# An antibody Fv on the helices of an Hpt domain

The starting design was a 226-residue antibody Fv, modelled against a largely helical surface of an Hpt domain-containing protein from Rhodobacterales. Nothing here was measured: every structure and every outcome is a computed prediction.

Target sequence: MAHFAILHHEEPVRLDPDSLEARYSELGPAGAENVVCRAMEELALRLSDLAALHRAGRLDQLARIARSMVAIAGQVGLTSFARVAGDVARCAQSGDPIALGATLCRLERIGDLSLTAVWDMQDPGI

Starting design: VH: QVQLVQSGAEVKKPGASVKVSCKASGYSFTYDFIHWVRQAPGQGLEWMGYIITGYDLTKYNEKFRGKATMTSDTSASTAYMELSSLRSDDTAVYYCAREDDDSIALAYWGQGTTVTVSS VL: DIVMTQSPSTLSASVGDRVTITCKASQDVNDMLAWYQQKPGKAPKLLISDASTLQSGVPSRFSGSGSGTEFTLTISSLQPDDFATYFCQQGFFIPFTFGQGTKLEIK

Predicted structure:
């Protein structure tokens, strides 16, 4: 079973163990790990798009990308990531630039922590 | 009205390169998504990648990394795709397309550019 | 890559018929599924986004449904203008793959 630790930071990363167990049951350990890894790669790609769209002031597109990230993160049990991505989408739609900047920073931090947690599971001896 | 107009048909020999243009009008071109899609003769559609114009932030279908290079020129409201080291199986119609405002779906398409690679 | 499999590959039907085309994804793509119509020599035309959202200017006889891995495009009463090839596309994971297409022919 792939296991994502809850990290002890100001912005804890939480994983839904029931979603992960369902993936292991459907796909086996290797299949579930591939789905999680592919989802993390996709989320990283979307984070770079978010940063560019924020600098450009394209708030409607930014909200759309953030909502797609909620769906991706939810499928693999990245519940904290999904929640903060939802906050980014809401802040972009409301047009509050201070809240949007703050929630984007939170999302980038949680993204980095989530990637580190996944890489630590896959990289034996490190 | 949103419109994408592509450059004309090209006939190339193997090993050459080709650069297809996609000129946009009727909307603000900068900081928008332009996708490239190919269709080989008698075949289905194949997604090649997208570019966020202005920043030239690109995402490629890995199949085309190193083969295709996407760029943009915001002063000309034009996206480009260059295909290098052409082979006969690169013969296809190449489309540019713009995303819908509300989804990743491709709402606006260029007319297509036929690239024929023959020896 | 997510494989999108359409069925049937070819469908023969008469004007007035109700037709249904299915699209199956090799993994869950949520509702991030689009349908396109393509006529010979023309660019594809977007019909449906997000599995079920009808695009502006598309006749109401077109509808889409489904989520997860199984999706359908329905034409409630086939018109002569509807004979074309139809493609689905997932927008969930790069590469954003298309189905192989369904050719709708006049019977």
């Amino acid at each position: 079973m792939a296991h994502f630790a809850i990290l002890h930071h100001e912005e804890p990363v939480r994983l839904d163990p029931d979603s992960l167990e369902a993936r292991y049951s459907e796909l086996g350990p290797a299949g579930a790990e591939n789905v999680v890894c592919r989802a993390m790669e996709e989320l990283a790609l979307r984070l770079s798009d978010l940063a560019a769209l924020h600098r450009a002031g394209r708030l409607d597109q930014l909200a759309r990308i953030a909502r797609s990230m909620v769906a991706i993160a939810g499928q693999v049990g990245l519940t904290s990531f999904a929640r903060v991505a939802g906050d980014v989408a809401r802040c972009a739609q409301s047009g509050d630039p201070i809240a949007l900047g703050a929630t984007l920073c939170r999302l980038e931090r949680i993204g980095d922590l989530s990637l580190t947690a996944v890489w630590d599971m896959q990289d034996p001896g490190i | 009205q949103v419109q994408l107009v592509q450059s004309g048909a090209e006939v190339k020999k193997p090993g050459a390169s080709v650069k297809v243009s996609c000129k946009a009008s009727g909307y603000s071109f900068t900081y928008d998504f332009i996708h490239w899609v190919r269709q080989a003769p008698g075949q289905g559609l194949e997604w090649m990648g997208y570019i966020i114009t202005g920043y030239d932030l690109t995402k490629y279908n890995e199949k085309f990394r190193g083969k295709a290079t996407m760029t943009s020129d915001t002063s000309a409201s034009t996206a480009y795709m260059e295909l290098s080291s052409l082979r006969s199986d690169d013969t296809a119609v190449y489309y540019c397309a713009r995303e819908d405002d509300d989804s990743i779906a491709l709402a606006y398409w260029g007319q297509g550019t036929t690239v024929t690679v023959s020896s | 890559d997510i494989v999108m499999t359409q069925s049937p590959s070819t469908l023969s039907a008469s004007v007035g018929d109700r037709v249904t085309i299915t699209c199956k994804a090799s993994q869950d793509v949520n509702d991030m599924l689009a349908w396109y119509q393509q006529k010979p020599g023309k660019a594809p035309k977007l019909l449906i986004s997000d599995a079920s959202t009808l695009q502006s200017g598309v006749p109401s006889r077109f509808s889409g449904s489904g989520s997860g891995t199984e999706f359908t495009l329905t034409i409630s009463s086939l018109q002569p203008d509807d004979f074309a090839t139809y493609f689905c596309q997932q927008g969930f994971f790069i590469p954003f793959t298309f189905g192989q297409g369904t050719k709708l022919e006049i019977k």

Binder residues carry H: or L: for the heavy or light chain, and unprefixed residues belong to the target. Numbering runs sequentially along each chain, with no antibody scheme.

The heavy chain laid H:Tyr31, H:Phe33 and H:Tyr55 across the region from Ala52 to Gln61. H:Tyr50 and H:Lys59 made polar contacts with Asp49, while H:Glu99 formed a salt bridge with Arg64. On the light chain, L:Phe92 and L:Phe93 both leaned on Ile72, and the backbone of L:Ile94 hydrogen-bonded to Arg38 and Glu42.

## The light-chain loops

The first design introduced H:Ile104Leu + L:Ile94Val + L:Phe96Ile, and predicted binding fell below that of the start. Beside the backbone bonds of L:Ile94, the old contacts were faint: H:Ile104 grazed Arg64, and L:Phe96 grazed Glu42 and Arg46. The variant could not be placed reliably on the target. All three replacements stayed hydrophobic, so shape may have mattered, but none could be blamed individually.

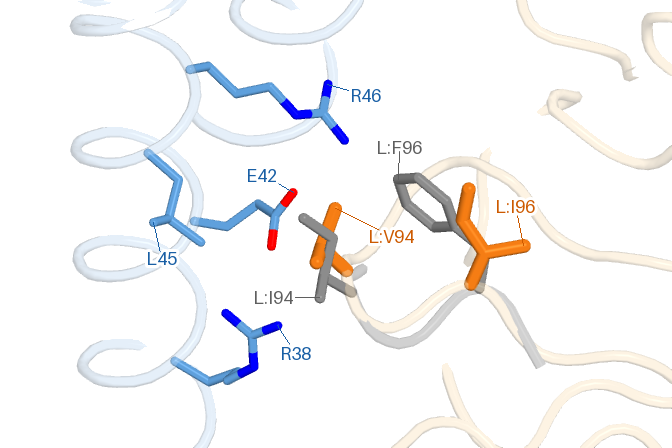
L:Ile94Val and L:Phe96Ile are overlaid on the earlier pose near Arg38, Glu42, Leu45 and Arg46, with old side chains gray, new ones orange and target residues blue. Only one of the repeated predictions is pictured each time, with dashes for its possible hydrogen bonds; the text follows the consensus of the predictions, so the two can differ.

L:Val29Tyr + L:Asn30Ser + L:Phe92Ile was predicted to impair binding relative to the start. The first two positions had only brushed Gln75 and Ala71, whereas L:Phe92 had rested against Ala71, Ile72 and Gln75, its backbone bonded to Arg46. Losing that broad ring is a plausible cause, though the bulky new tyrosine could also have disturbed its loop. No dependable model of the complex emerged.

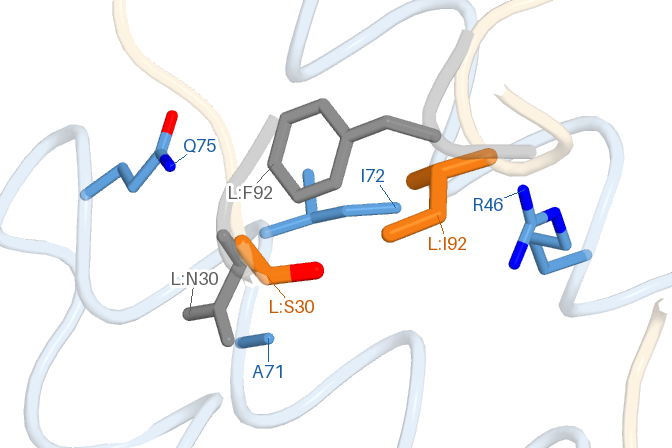
L:Phe92Ile and L:Asn30Ser are superimposed on the earlier pose beside Arg46, Ala71, Ile72 and Gln75.

## CDR-H3 and CDR-H1

Computed against the start, H:Asp102Tyr came out negative for binding. The aspartate had made only glancing contact with Arg64, and the tyrosine variant's placement was uncertain. A negative charge near that arginine may have helped, or the ring may have been too large, but so faint a contact explains little.

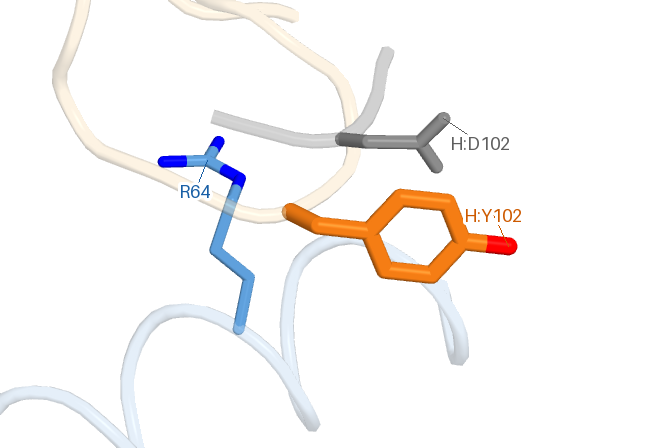
H:Asp102Tyr is shown with Arg64.

As for H:Tyr31Arg, it was expected to bind worse than the start. The tyrosine had lain against Ala56 and Arg58, with a backbone hydrogen bond to the latter. The variant had no trustworthy pose, but it would trade an aromatic surface for a positive charge beside Arg58, probably a poor exchange. The start remained the best design so far.

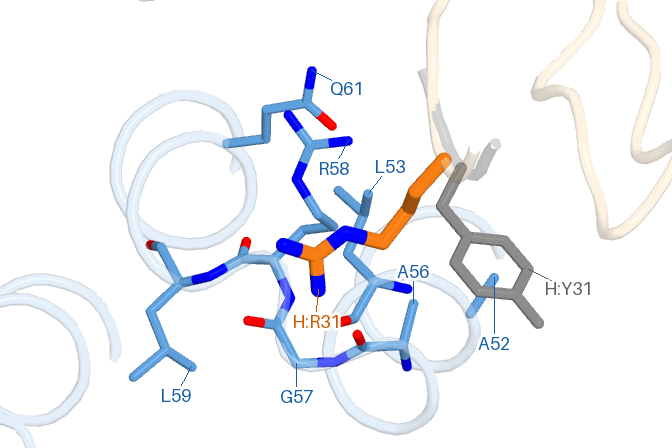
H:Tyr31Arg is laid onto the earlier pose among target residues including Ala56, Arg58 and Gln61.

## CDR-H2 and the light-chain contacts

In the modelled complex, H:Tyr55Ser + L:Asn30Asp + L:Ile94Thr greatly enhanced affinity over the start, and all three mutations were carried forward. L:Thr94 kept the backbone bonds to Arg38 and Glu42 while adding a hydrogen bond and close contact with Glu42. Threonine is branched like isoleucine, but has a hydroxyl to offer a carboxylate.

L:Asp30 sat more snugly against Ala71, and H:Phe33 picked up Ile65. Meanwhile, H:Ser55 gave up the tyrosine's contacts with Ala52 and Ala56, and H:Leu57 left Asp49. The threonine offers the most direct explanation for the gain, although it was not tested alone.

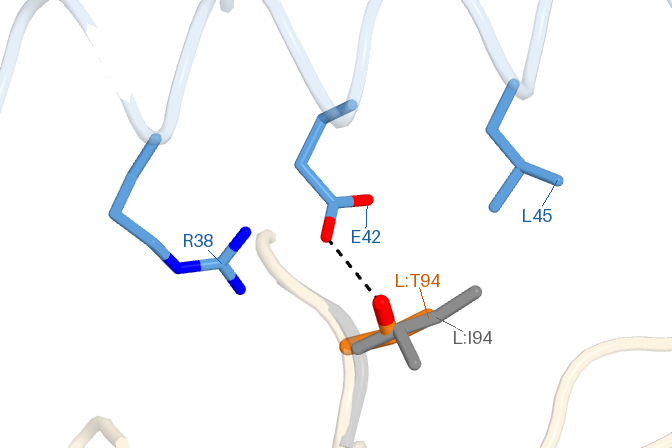
L:Ile94Thr appears alongside Arg38, Glu42 and Leu45.

The binder was next changed by L:Asp30Asn, with essentially no net effect on predicted binding compared with the best design so far. Both side chains nestled against Ala71. The charge therefore seemed dispensable, which suggests that the preceding gain came from one or both of the other mutations. L:Asp30 was retained.

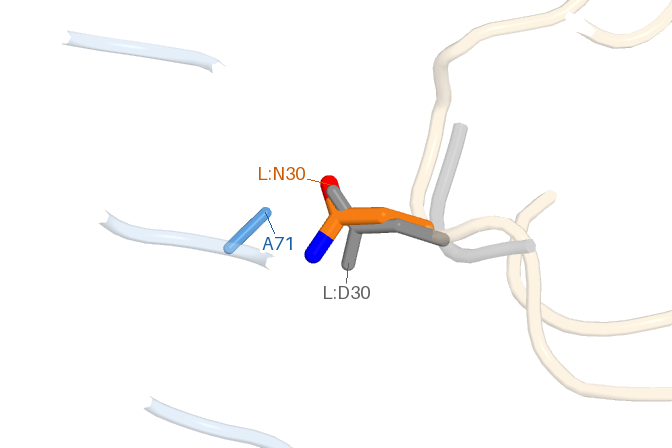
L:Asp30Asn is drawn next to Ala71.

H:Lys59Phe + H:Asp100Tyr was predicted to impair binding severely against the best design so far. By then H:Lys59 simply rested against Leu45, and H:Asp100 skimmed Arg64. Both mutations replaced charged residues with large rings, and the resulting complex was too uncertain to separate crowding from loss of charge. Neither was kept.

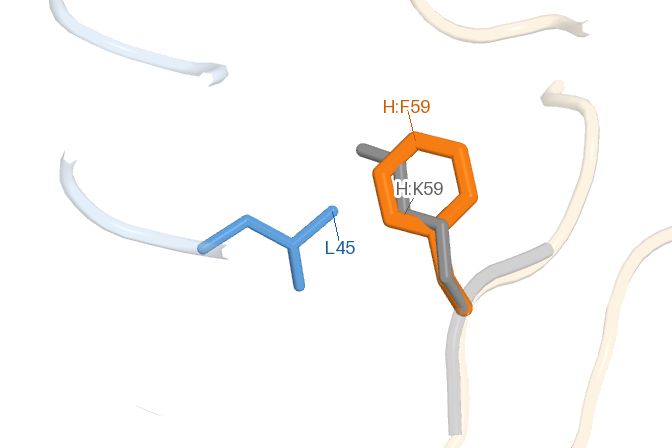
H:Lys59Phe is overlaid on the earlier pose beside Leu45.

Computed against the same best design, L:Phe93Tyr was strongly negative for binding. The phenylalanine had fitted among Arg38, Ala39, Glu42 and Ile72, while the variant found no convincing placement. Tyrosine adds just a hydroxyl, so the site may lack either the room or a suitably positioned partner for that group.

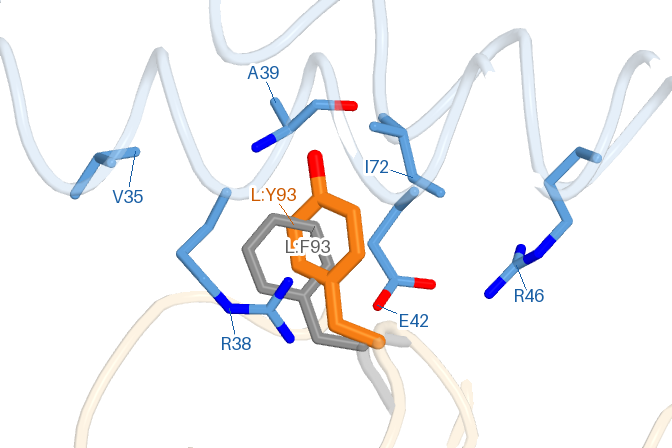
L:Phe93Tyr is superimposed on the earlier pose amid Val35, Arg38, Ala39, Glu42, Arg46 and Ile72.

## In and around the acidic stretch of CDR-H3

With H:Asp100Glu, the prediction was better binding, and this became the best design so far. The mutation kept the negative charge and lengthened the side chain by one carbon. A marginal contact with Arg64 gave way to an equally marginal one with Gln61, and H:Phe33 lost its contact with Ile65. These changes do not explain the improvement.

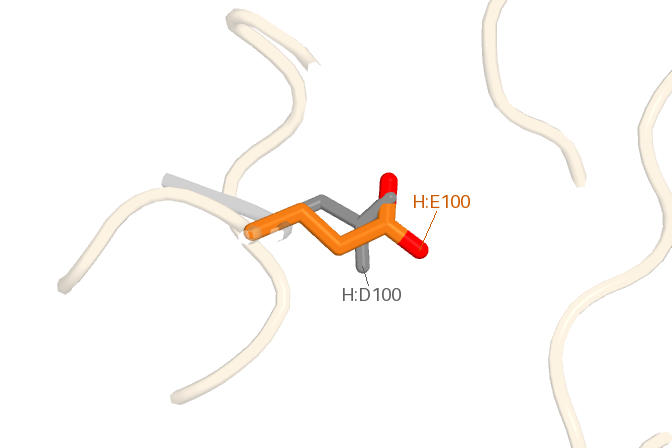
H:Asp100Glu is shown with no target residue close enough to be drawn.

H:Ile52Leu + H:Glu99Gly + L:Thr94Ile sharply reduced modelled affinity relative to that new best. H:Ile52 had sat against Asp49, H:Glu99 had paired with Arg64, and L:Thr94 had hydrogen-bonded to Glu42. The variant's contacts could not be established, but glycine cannot make the salt bridge and isoleucine lacks the hydroxyl. Either loss could have been costly, as could the altered shape at H:52.

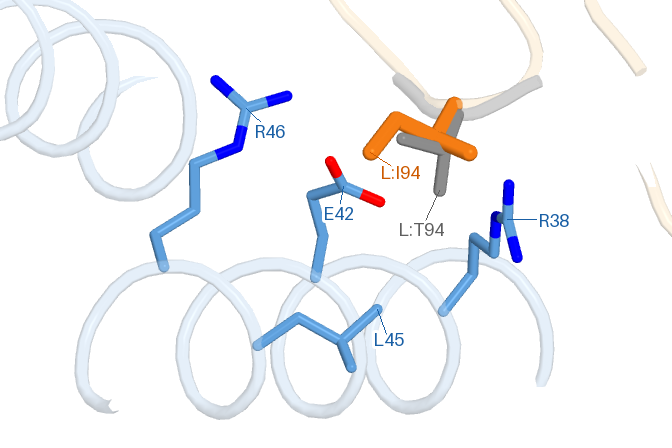
L:Thr94Ile is pictured with Arg38, Glu42, Leu45 and Arg46.

Another design applied H:Ser55Asn + H:Asp101Asn to the best design so far, and a large drop in predicted binding followed. H:Ser55 had scarcely reached Ala52, and H:Asp101 had been near the similarly charged Asp60. Removing that repulsion might sound helpful, yet the variant could not be positioned with confidence. The old contacts offer no clear reason, and both mutations were dropped.

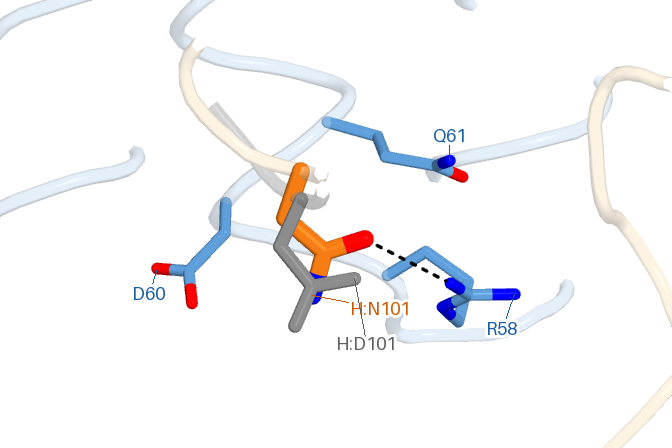
H:Asp101Asn is shown near Arg58, Asp60 and Gln61.

## The surfaces at Ala52, Ala56 and Ala71

H:Ser55Tyr + L:Gly91Ala was predicted to improve binding, and the pair was carried forward in a new best design so far. The restored tyrosine covered Ala52 and Ala56 and hydrogen-bonded to their backbones. Alanines leave a helix surface relatively open, which can suit a flat ring with a polar tip.

Elsewhere, H:Ser28 gained a backbone bond to Arg58, H:Phe33 regained Ile65, and H:Tyr50 settled against Asp49. L:Ala91, like the glycine before it, only grazed Arg46. The contacts point toward the tyrosine, but alanine could also have helped by stiffening its loop.

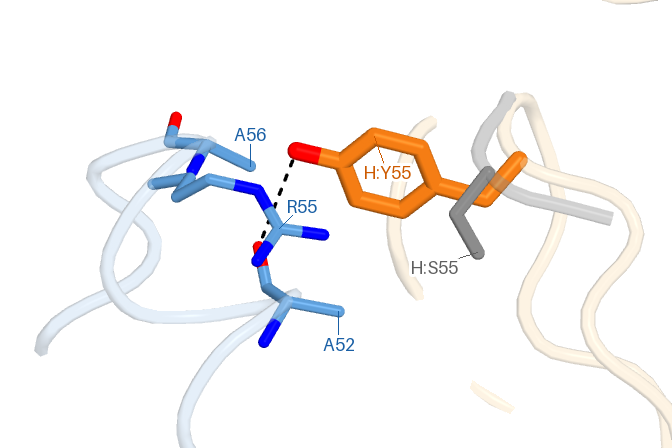
H:Ser55Tyr appears with Ala52, Arg55 and Ala56.

Compared with that design, L:Asp30Phe gave a strongly negative computed result. The aspartate had lain against Ala71, and no reliable binding geometry emerged with phenylalanine. Since aspartate and asparagine had performed alike, this position seems to suit a compact polar residue better than a large hydrophobic ring.

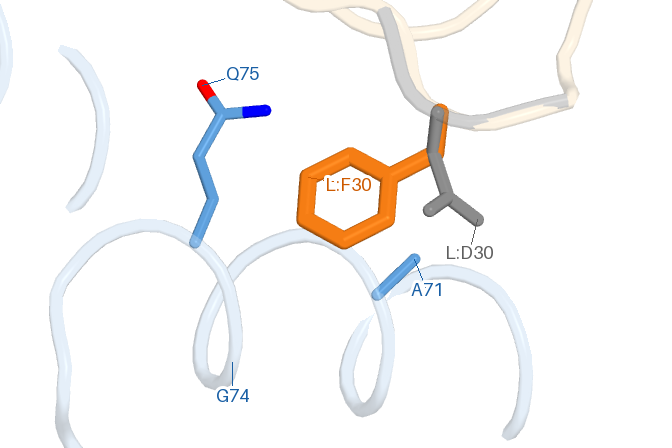
L:Asp30Phe is laid onto the earlier pose near Ala71, Gly74 and Gln75.

As for H:Tyr55Leu + H:Glu99Asp, it was expected to bind far worse than the best design so far. Leucine still met Ala52, but lost the Ala56 contact and the hydrogen bonds to the target's backbone. The shorter H:Asp99 preserved the salt bridge to Arg64 without the glutamate's close packing.

H:Ser28 also lost its bond to Arg58, and H:Phe33 and H:Tyr50 no longer pressed against Asp49. H:Ile104 gained contact with Arg64, while H:Asp101 moved up against the like charge of Asp60. The shorter side chains may have shifted the heavy chain's fit, though their effects could not be separated.

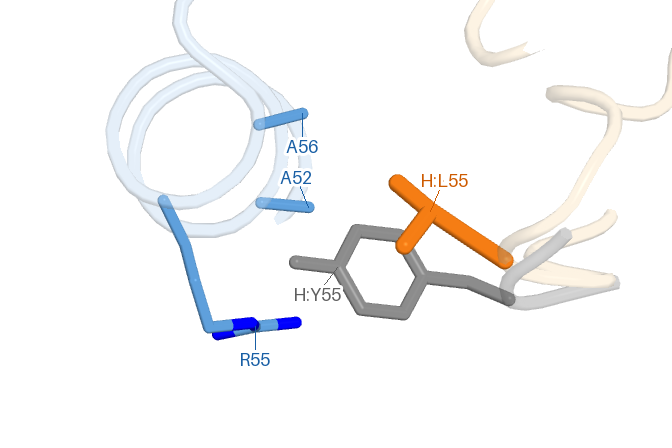
H:Tyr55Leu is drawn beside Ala52, Arg55 and Ala56.

## The whole interface

The best design overall was the one produced by H:Ser55Tyr + L:Gly91Ala. With H:Tyr55 back in place, it differed from the start by H:Asp100Glu + L:Asn30Asp + L:Gly91Ala + L:Ile94Thr. It was predicted to bind far better than the start, with moderate confidence in the modelled interface.

Final design: VH: QVQLVQSGAEVKKPGASVKVSCKASGYSFTYDFIHWVRQAPGQGLEWMGYIITGYDLTKYNEKFRGKATMTSDTSASTAYMELSSLRSDDTAVYYCAREEDDSIALAYWGQGTTVTVSS VL: DIVMTQSPSTLSASVGDRVTITCKASQDVDDMLAWYQQKPGKAPKLLISDASTLQSGVPSRFSGSGSGTEFTLTISSLQPDDFATYFCQQAFFTPFTFGQGTKLEIK

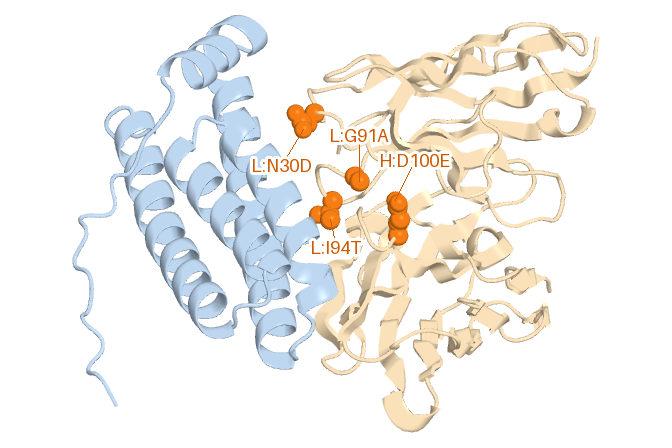
The final complex shows the target in pale blue and the binder in pale orange, with side chains that differ from the start as orange spheres.

The predictions favor aromatic side chains spread across this target: H:Tyr31 at Ala56 and Arg58, H:Phe33 around Leu53 and Gln61, and L:Phe92 and L:Phe93 around Ile72. Single mutations supported H:Tyr31 and, most strongly, L:Phe93. Tyrosine at H:55 made the fullest contact with Ala52 and Ala56, although serine there was compatible with a large predicted gain.

Among the polar contacts, they favor a hydroxyl at L:94 for Glu42 and a glutamate at H:99 for Arg64, both inferred from combined mutations. H:Tyr50, H:Asp32 and L:Asp28 supplied further hydrogen bonds to Asp49, Gln61 and Gln75, respectively, but were never varied. Glutamate was preferred to aspartate at H:100, while either aspartate or asparagine served at L:30.

The predictions argue against an arginine facing Arg58, a hydroxyl on the ring of L:Phe93, and bulky rings in place of the aspartates at L:30 and H:102. They favor keeping aromatics where they already lie against the target, with well-placed polar side chains around them.